# A nanobody against a DUF3718 domain protein

The surface this nanobody covers is a largely helical face of a DUF3718 domain-containing protein from an unclassified member of the Colwelliaceae. Leucines and aromatic rings lie there alongside positively charged side chains. Nothing here is measured: every structure and every effect on binding is computed.

Target sequence: MKFTKLSIIALLIGISPATFASQYKFVASDDHPLTKVCVAAVQDNLLRYTRTVKNNGFTYQVIANHLKCNEQNIADFAYSYNSLRTAKFINAYKKNPVSFTEIAQYVPADKAQDIVVIKVSSR

Starting nanobody: QVQLQESGGGLVQAGGSLRLSCAASGSISSVNPMGWYRQAPGKQRELVAVIGRDVSDSADSVKGRFTISRDNAKNTVYLQMDSLRPEDTAVYYCNAESKSYDGPEYWGQGTQVTVSS

Structure prediction before any mutation:
């Protein structure tokens, strides 16, 4: 009986996520300082993140424990977009640090195949 | 009582290297967020490097030339400064932030770095 060589072969052709990567473009939903922190958190630039936090009068500990970005804790938000250095920095200052078990793929802008726009809210 | 003590500044020729040290004492632990800032005459203080527990980064203007590191056993943060340029001339300040929600921010007295052409 012939099920299915087609299914397996088609799945193998279609399932190589390592062959395709996306570049994210983050767009702030408003001008609120907390939204600026959320946007800075996903750029994997620790200097930009720390500067944004401190220039707006926040502390690392308050941000790490209380700020949600797109309804996620900010460390989880940064991790989900492969902002790994910033995610690790934020997570270290949480009361209850989380374990990061997966790493999203990242492709530099000059090598990206697709651009995915992400609207960022501090709620 | 918390104290941050910078050392290692001085006069150096362009292209040279210096290593700044910031020894922390008191209730500051080696896991506190720490950073190096600099202020040139007539300019605003700017962040040049930051280190957390497991990660660090340097500002784009000094990336590849300045490296921040930490020796947890000595409770000391370093700024290795290579390929120095006259525009790196500034007072360099060590900074640490408390791990508590409302804890204070701590600053050293600063150390002068002067890069001659």
């Amino acid at each position: 009986m012939k099920f299915t060589k087609l299914s397996i072969i088609a799945l193998l052709i279609g399932i190589s996520p390592a062959t395709f990567a996306s570049q994210y473009k983050f767009v702030a939903s408003d001008d609120h300082p907390l939204t600026k922190v959320c946007v800075a958190a996903v750029q994997d630039n620790l200097l930009r993140y720390t500067r944004t936090v401190k220039n707006n009068g926040f502390t690392y500990q308050v941000i790490a424990n209380h700020l949600k970005c797109n309804e996620q804790n900010i460390a989880d938000f940064a991790y989900s977009y492969n902002s790994l250095r910033t995610a690790k920095f934020i997570n270290a200052y949480k009361k209850n640090p989380v374990s990061f078990t997966e790493i999203a793929q990242y492709v530099p802008a000059d090598k990206a195949q697709d651009i995915v726009v992400i609207k960022v809210s501090s709620r | 009582q918390v104290q941050l003590q910078e050392s290692g500044g001085g006069l150096v020729q362009a292209g040279g290297s210096l290593r700044l040290s910031c020894a922390a004492s008191g209730s500051i632990s080696s896991v506190n967020p720490m950073g190096w800032y600099r202020q040139a005459p007539g300019k605003q203080r700017e962040l040049v490097a930051v280190i957390g527990r497991d990660v660090s980064d340097s500002a784009d203007s000094v990336k590849g030339r300045f490296t921040i590191s930490r020796d947890n056993a000595k409770n000391t943060v370093y700024l290795q400064m290579d390929s120095l340029r006259p525009e790196d001339t500034a007072v360099y300040y060590c900074n640490a932030e408390s791990k508590s929600y409302d804890g204070p921010e701590y600053w050293g007295q600063g150390t002068q770095v002067t890069v001659s052409s």

Residues are numbered sequentially along each chain, not by an antibody scheme. In the starting model, the binder's CDR1 meets target Tyr60, Phe89 and Tyr93. CDR2 lies against target Leu46, Leu47 and the stretch from Arg85 to Ala92, while CDR3 reaches Lys54, Tyr60 and their neighbors. Each trial alters the best design so far and is judged against it.

Trial 1. V55R: a far worse binder, by prediction. Val55, in CDR2, nestles against target Leu46, Phe89, Arg85 and Lys88, whereas the arginine variant has no reliable docking position. A long cationic side chain probably fits poorly in a greasy niche edged with positive charges. Valine stays.

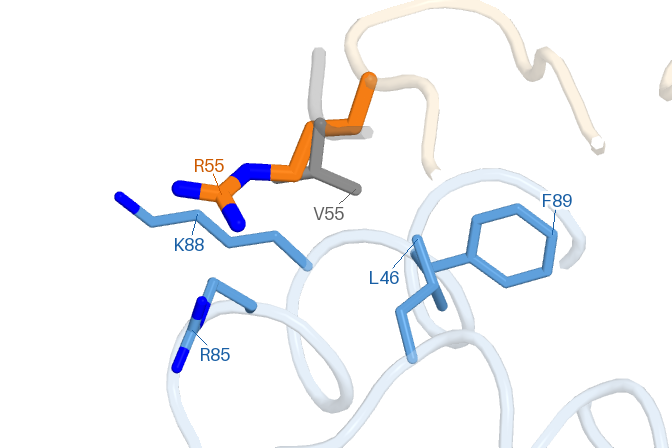
V55R beside target Leu46, Arg85, Lys88 and Phe89, with the old side chain in gray, the new one in orange and target residues in blue. Here and below, any dashes link polar atoms that lie close in one sampled model; the discussion ignores those that don't recur across predictions.

Trial 2. The modeled complex suggests that V55N greatly loosens binding. Again no dependable pose takes the place of valine's packing. Asparagine is uncharged and close to valine in size, so the two trials together suggest that this niche disfavors polar groups, even compact ones. The starting design is kept.

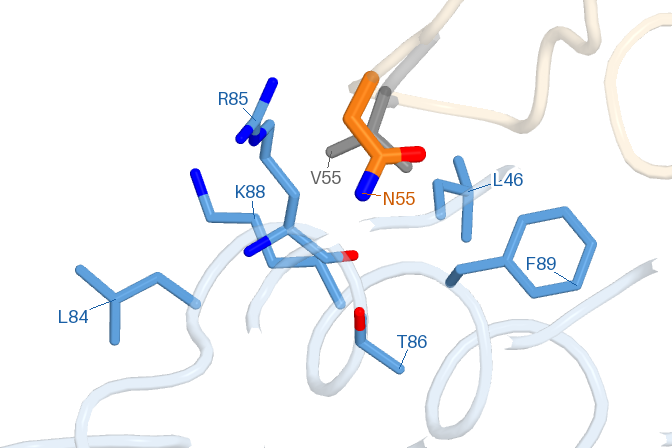
V55N laid onto the earlier pose, near target Leu46, Arg85, Lys88 and Phe89.

Trial 3. As a result of V50K and E97L, predicted affinity falls sharply, and the binder cannot be placed with confidence. Val50 of CDR2 ordinarily rests on target Leu46, Leu47 and Thr50, an awkward setting for a charge. Glu97 of CDR3 lies against target Tyr60 and hydrogen-bonds to its backbone, which a leucine side chain cannot do. Either replacement could be responsible, and neither is retained.

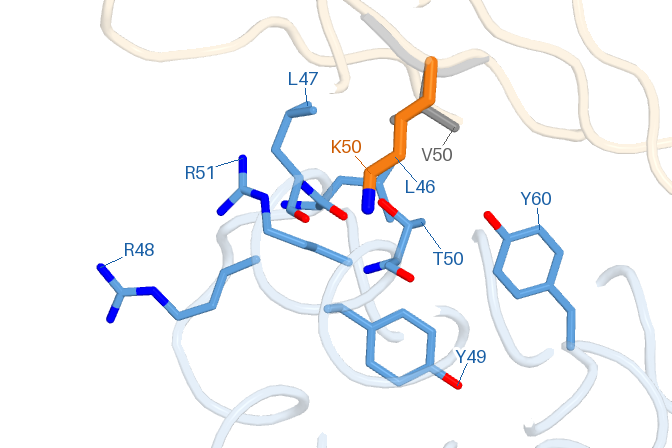
V50K laid onto the earlier pose, among target residues including Leu46, Leu47 and Thr50.

Trial 4. In the N32S variant, the predicted interaction with the target is strengthened. This CDR1 position only grazes target Tyr93, whether it holds asparagine or serine. The gains appear in the binder's framework, where Glu46 forms a salt bridge with target Arg51, and binder Leu47 packs against that arginine and makes a backbone hydrogen bond to it. The smaller side chain may let the nanobody settle differently. N32S is carried forward.

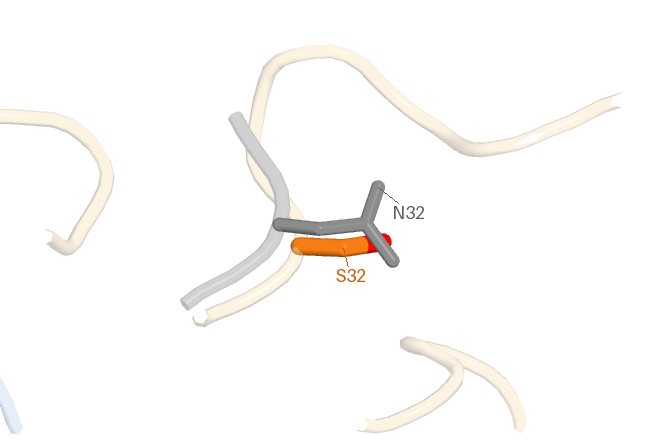
N32S, with no target residue near enough to be drawn.

Trial 5. Within the binder, the S58Y change decreases predicted affinity. Tyrosine at this CDR2 position merely brushes target Leu47, as serine does. Meanwhile the framework loses its salt bridge and hydrogen bond to target Arg51 and its packing on target Thr50. The ring seems to disturb the fit without finding a useful surface of its own, and it is dropped.

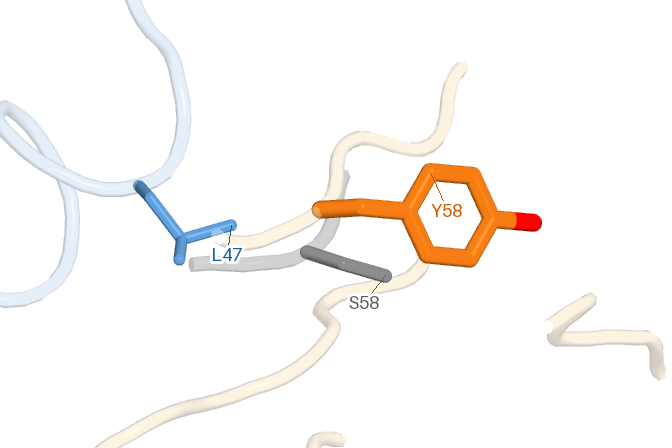
S58Y next to target Leu47.

Trial 6. D54Q leaves the modeled hold on the target much looser. Neither aspartate nor glutamine at this CDR2 position keeps a lasting contact with the target, so direct contacts do not explain the result. Elsewhere, binder Val50 leaves target Phe89, and the framework loses the Arg51 salt bridge and its packing on Thr50. Aspartate may shape the loop or complement the target's positive charge from a distance. It stays.

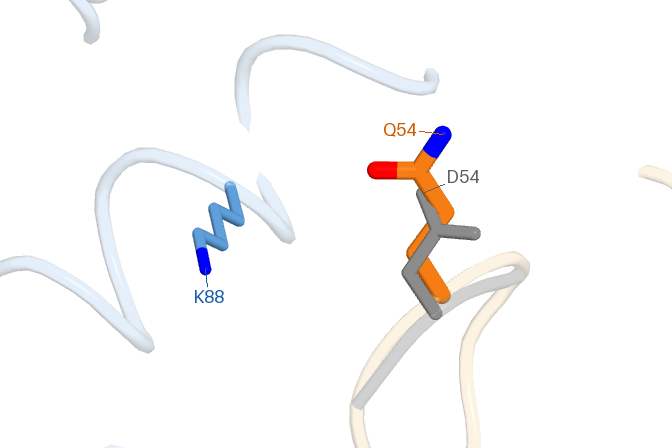
D54Q near target Lys88.

Trial 7. V55A with Y101Q: a better binder, as computed. Alanine keeps valine's packing on target Lys88 and Phe89 but touches Arg85 instead of Leu46. In CDR3, Gln101 rests on target Thr59, whereas the tyrosine lies against Val62 and His66. Binder Ser32 now hydrogen-bonds to target Tyr93 through both backbone and side chain, and binder Asp57 packs against Arg85. In exchange, binder Val31 and Pro33 let go of Tyr93, and the Arg51 salt bridge disappears. The credit cannot be divided between the replacements, and both join N32S in the best design so far.

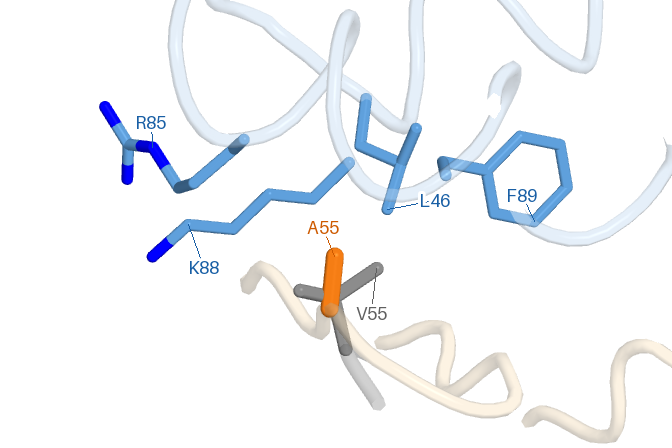
V55A beside target Leu46, Arg85, Lys88 and Phe89.

Trial 8. The modeled complex suggests that V31K and S58Y together loosen binding severely. Beforehand, Val31 of CDR1 has no persistent contact and Ser58 only skims target Leu47. Afterward, no trustworthy pose remains to inspect. Tyr58 is a suspect, given trial 5, but the lysine may contribute too. Both are set aside.

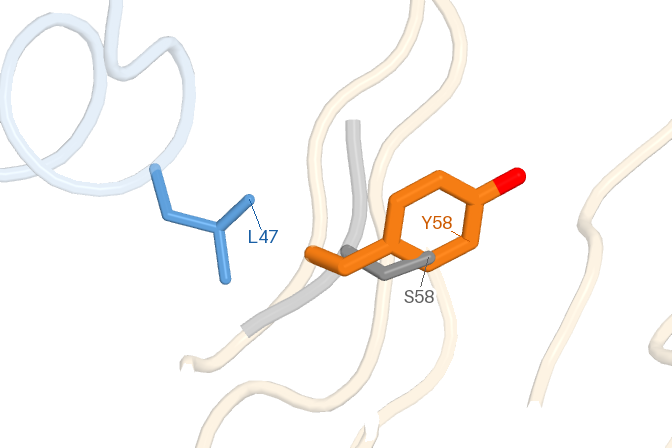
S58Y laid onto the earlier pose, next to target Leu47.

Trial 9. As a result of V31K alone, predicted affinity decreases. Unlike the valine, Lys31 makes a backbone hydrogen bond to target Tyr93, and binder Pro33 and Arg53 also engage that residue. However, Ser32 loses its hydrogen bonds to Tyr93, and Asp57 no longer packs on target Arg85. The exchange appears unfavorable, so Val31 stays. The setback is milder than in trial 8, which implicates Tyr58 there as well.

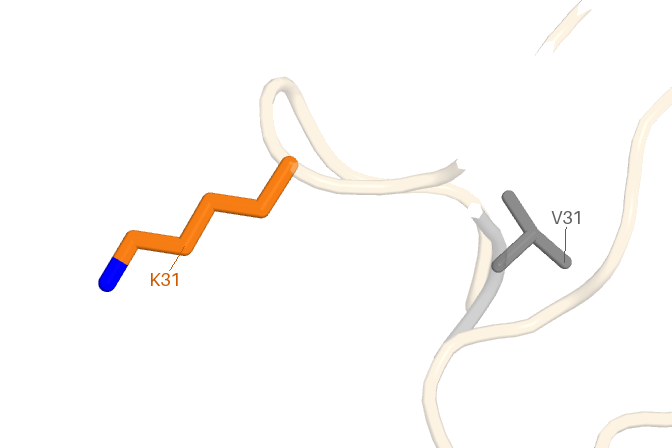
V31K, with the old binder laid onto the new pose and no target residue near enough to be drawn.

Trial 10. In the A59Y variant, the predicted interaction is greatly weakened. Ala59, at the end of CDR2, sits in light contact with target Leu47, and with tyrosine the model finds no convincing complex. There is probably too little room for a ring, however well it might suit a leucine chemically. Alanine is kept.

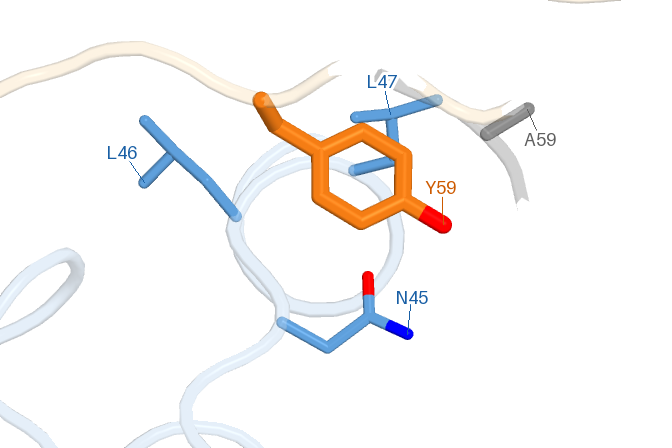
A59Y laid onto the earlier pose, near target Asn45, Leu46 and Leu47.

Trial 11. Within the binder, the G52T change sharply decreases computed affinity. Gly52 of CDR2 scarcely reaches target Phe89. Threonine does pack against the ring, but binder Ala55 loses its own contact with Phe89, and binder Arg53 comes off target Ala92. The added side chain may prop the loop away from the helix or strain a backbone shape that suits glycine. It is not adopted.

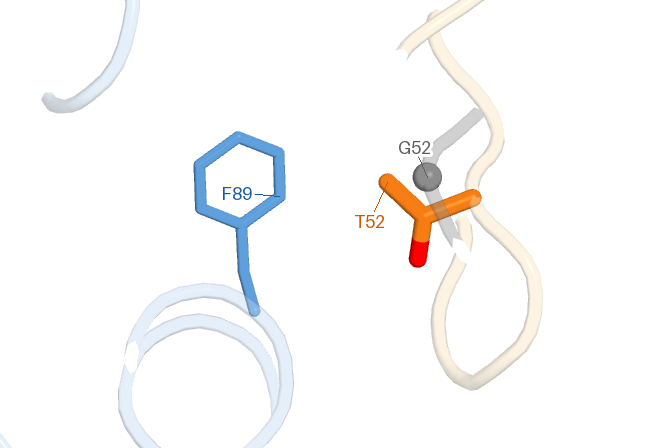
G52T beside target Phe89.

Trial 12. D57K leaves the predicted hold on the target looser. Asp57 of CDR2 forms a salt bridge with target Arg85, hydrogen-bonds to the backbone of Leu46, and packs against both residues and target Leu47. With lysine the binder docks differently: the new side chain lies on target Tyr79, Ser80 and Leu84, hydrogen-bonds to Asn82 and pairs with Glu102. Reversing the charge next to Arg85 plausibly drives this move. Aspartate is retained.

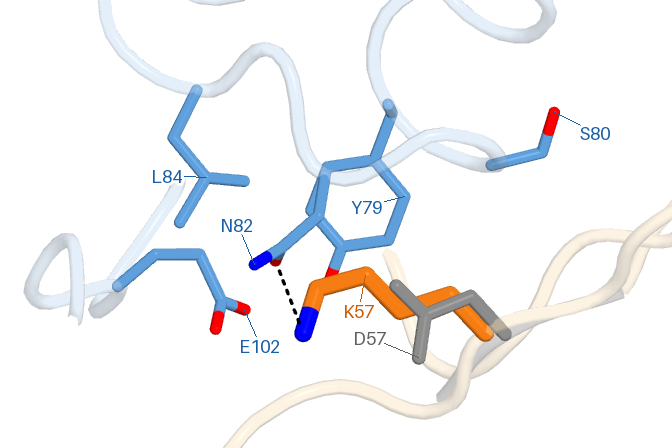
D57K, with the old binder laid onto the new pose, near target Tyr79, Ser80, Asn82, Leu84 and Glu102.

Trial 13. G52W: a far worse binder in the model. Tryptophan spreads over target Lys88, Phe89 and Ala92, far beyond glycine's reach, and other binder residues gain polar links to target Arg48, Gln61 and Arg85. Yet Arg53 and Ala55 lose the same packing as with threonine, and Ser32 loses its side-chain bond to target Tyr93. Position 52 seems to serve best by leaving room for its neighbors, so glycine stays.

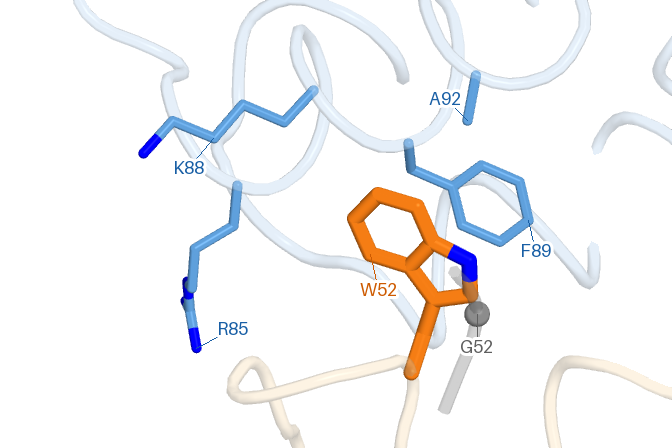
G52W among target Arg85, Lys88, Phe89 and Ala92.

Trial 14. The modeled complex suggests that V31K with E97T loosens binding. Lys31 again bonds to target Tyr93 through its backbone, while Ser32 loses its bonds there. Thr97 only brushes target Lys54 and Tyr60, giving up glutamate's packing and hydrogen bond with Tyr60. Since V31K alone is also unfavorable, the cost of the shorter side chain at 97 is unclear. Neither replacement is kept.

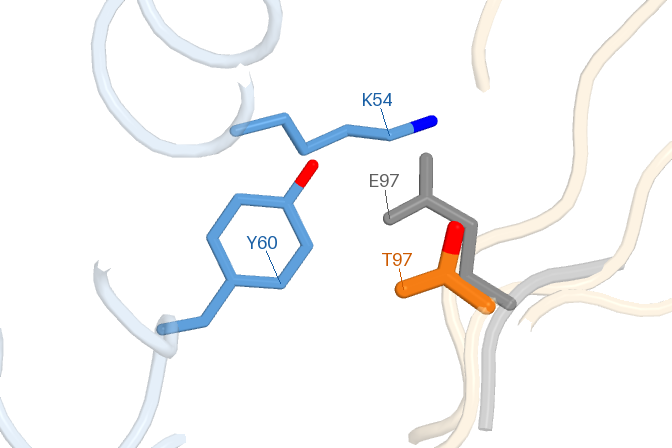
E97T near target Lys54 and Tyr60.

Trial 15. With V31K and A55V together, predicted affinity roughly holds. Lys31 once more takes over from Ser32 at target Tyr93. Val55 packs on target Leu46, Lys88 and Phe89, giving up alanine's contact with Arg85, and the framework regains the Arg51 salt bridge. Valine apparently offsets the cost of Lys31, which cautions against treating alanine as the better residue in every setting. The best design so far is unchanged.

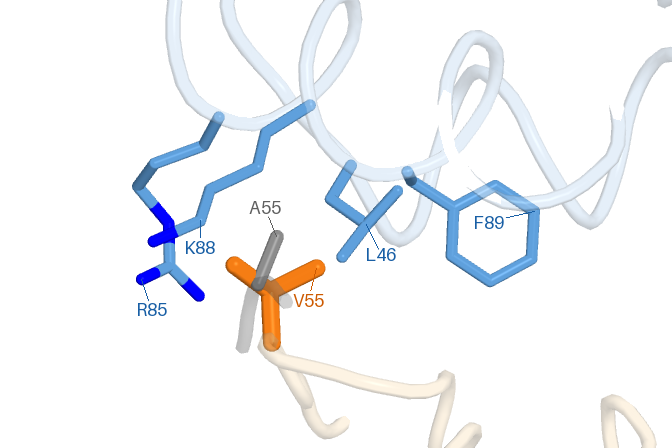
A55V beside target Leu46, Arg85, Lys88 and Phe89.

Trial 16. In the S58F variant, the computed interaction is greatly weakened. Serine's slight contact with target Leu47 gives way to a complex with no settled pose. Phenylalanine lacks tyrosine's hydroxyl and still fares badly, which points to the bulky ring as the shared problem. Serine stays.

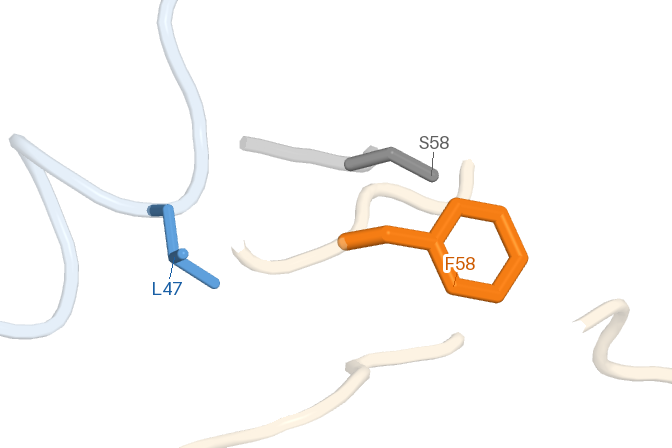
S58F next to target Leu47.

The best design overall is that of trial 7, carrying N32S, V55A and Y101Q. It is predicted to bind far better than the starting nanobody, and its interface is modeled with confidence.

Final sequence: QVQLQESGGGLVQAGGSLRLSCAASGSISSVSPMGWYRQAPGKQRELVAVIGRDASDSADSVKGRFTISRDNAKNTVYLQMDSLRPEDTAVYYCNAESKSQDGPEYWGQGTQVTVSS

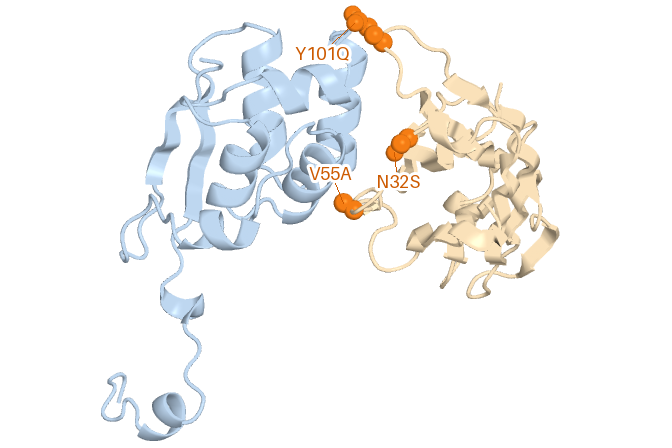
The final complex, with the target in pale blue, the binder in pale orange and side chains that differ from the start as orange spheres.

For this target, the predictions favor a compact, close-fitting CDR2. Binder Val50 and framework Leu47 supply nonpolar packing on the target's leucines. Position 55 suits a small nonpolar side chain, alanine or valine, against target Lys88 and Phe89, while Asp57 answers Arg85 with a negative charge. Gly52 appears to leave room for Ala55 and for Arg53, which rests on target Ala92. Asp54 is worth keeping despite its lack of steady contact.

Outside CDR2, the models favor a small polar Ser32 at target Tyr93, with Pro33 packed on Tyr60 and Phe89. Glu97 bonds to target Tyr60 and Gln101 touches Thr59, though neither is tested alone.

The predictions argue against arginine or asparagine at 55, lysine at 57, added bulk at 52, aromatic rings at 58 or 59, and lysine at 31 as a lone replacement. A larger side chain that gains contacts for itself can still cost its neighbors theirs.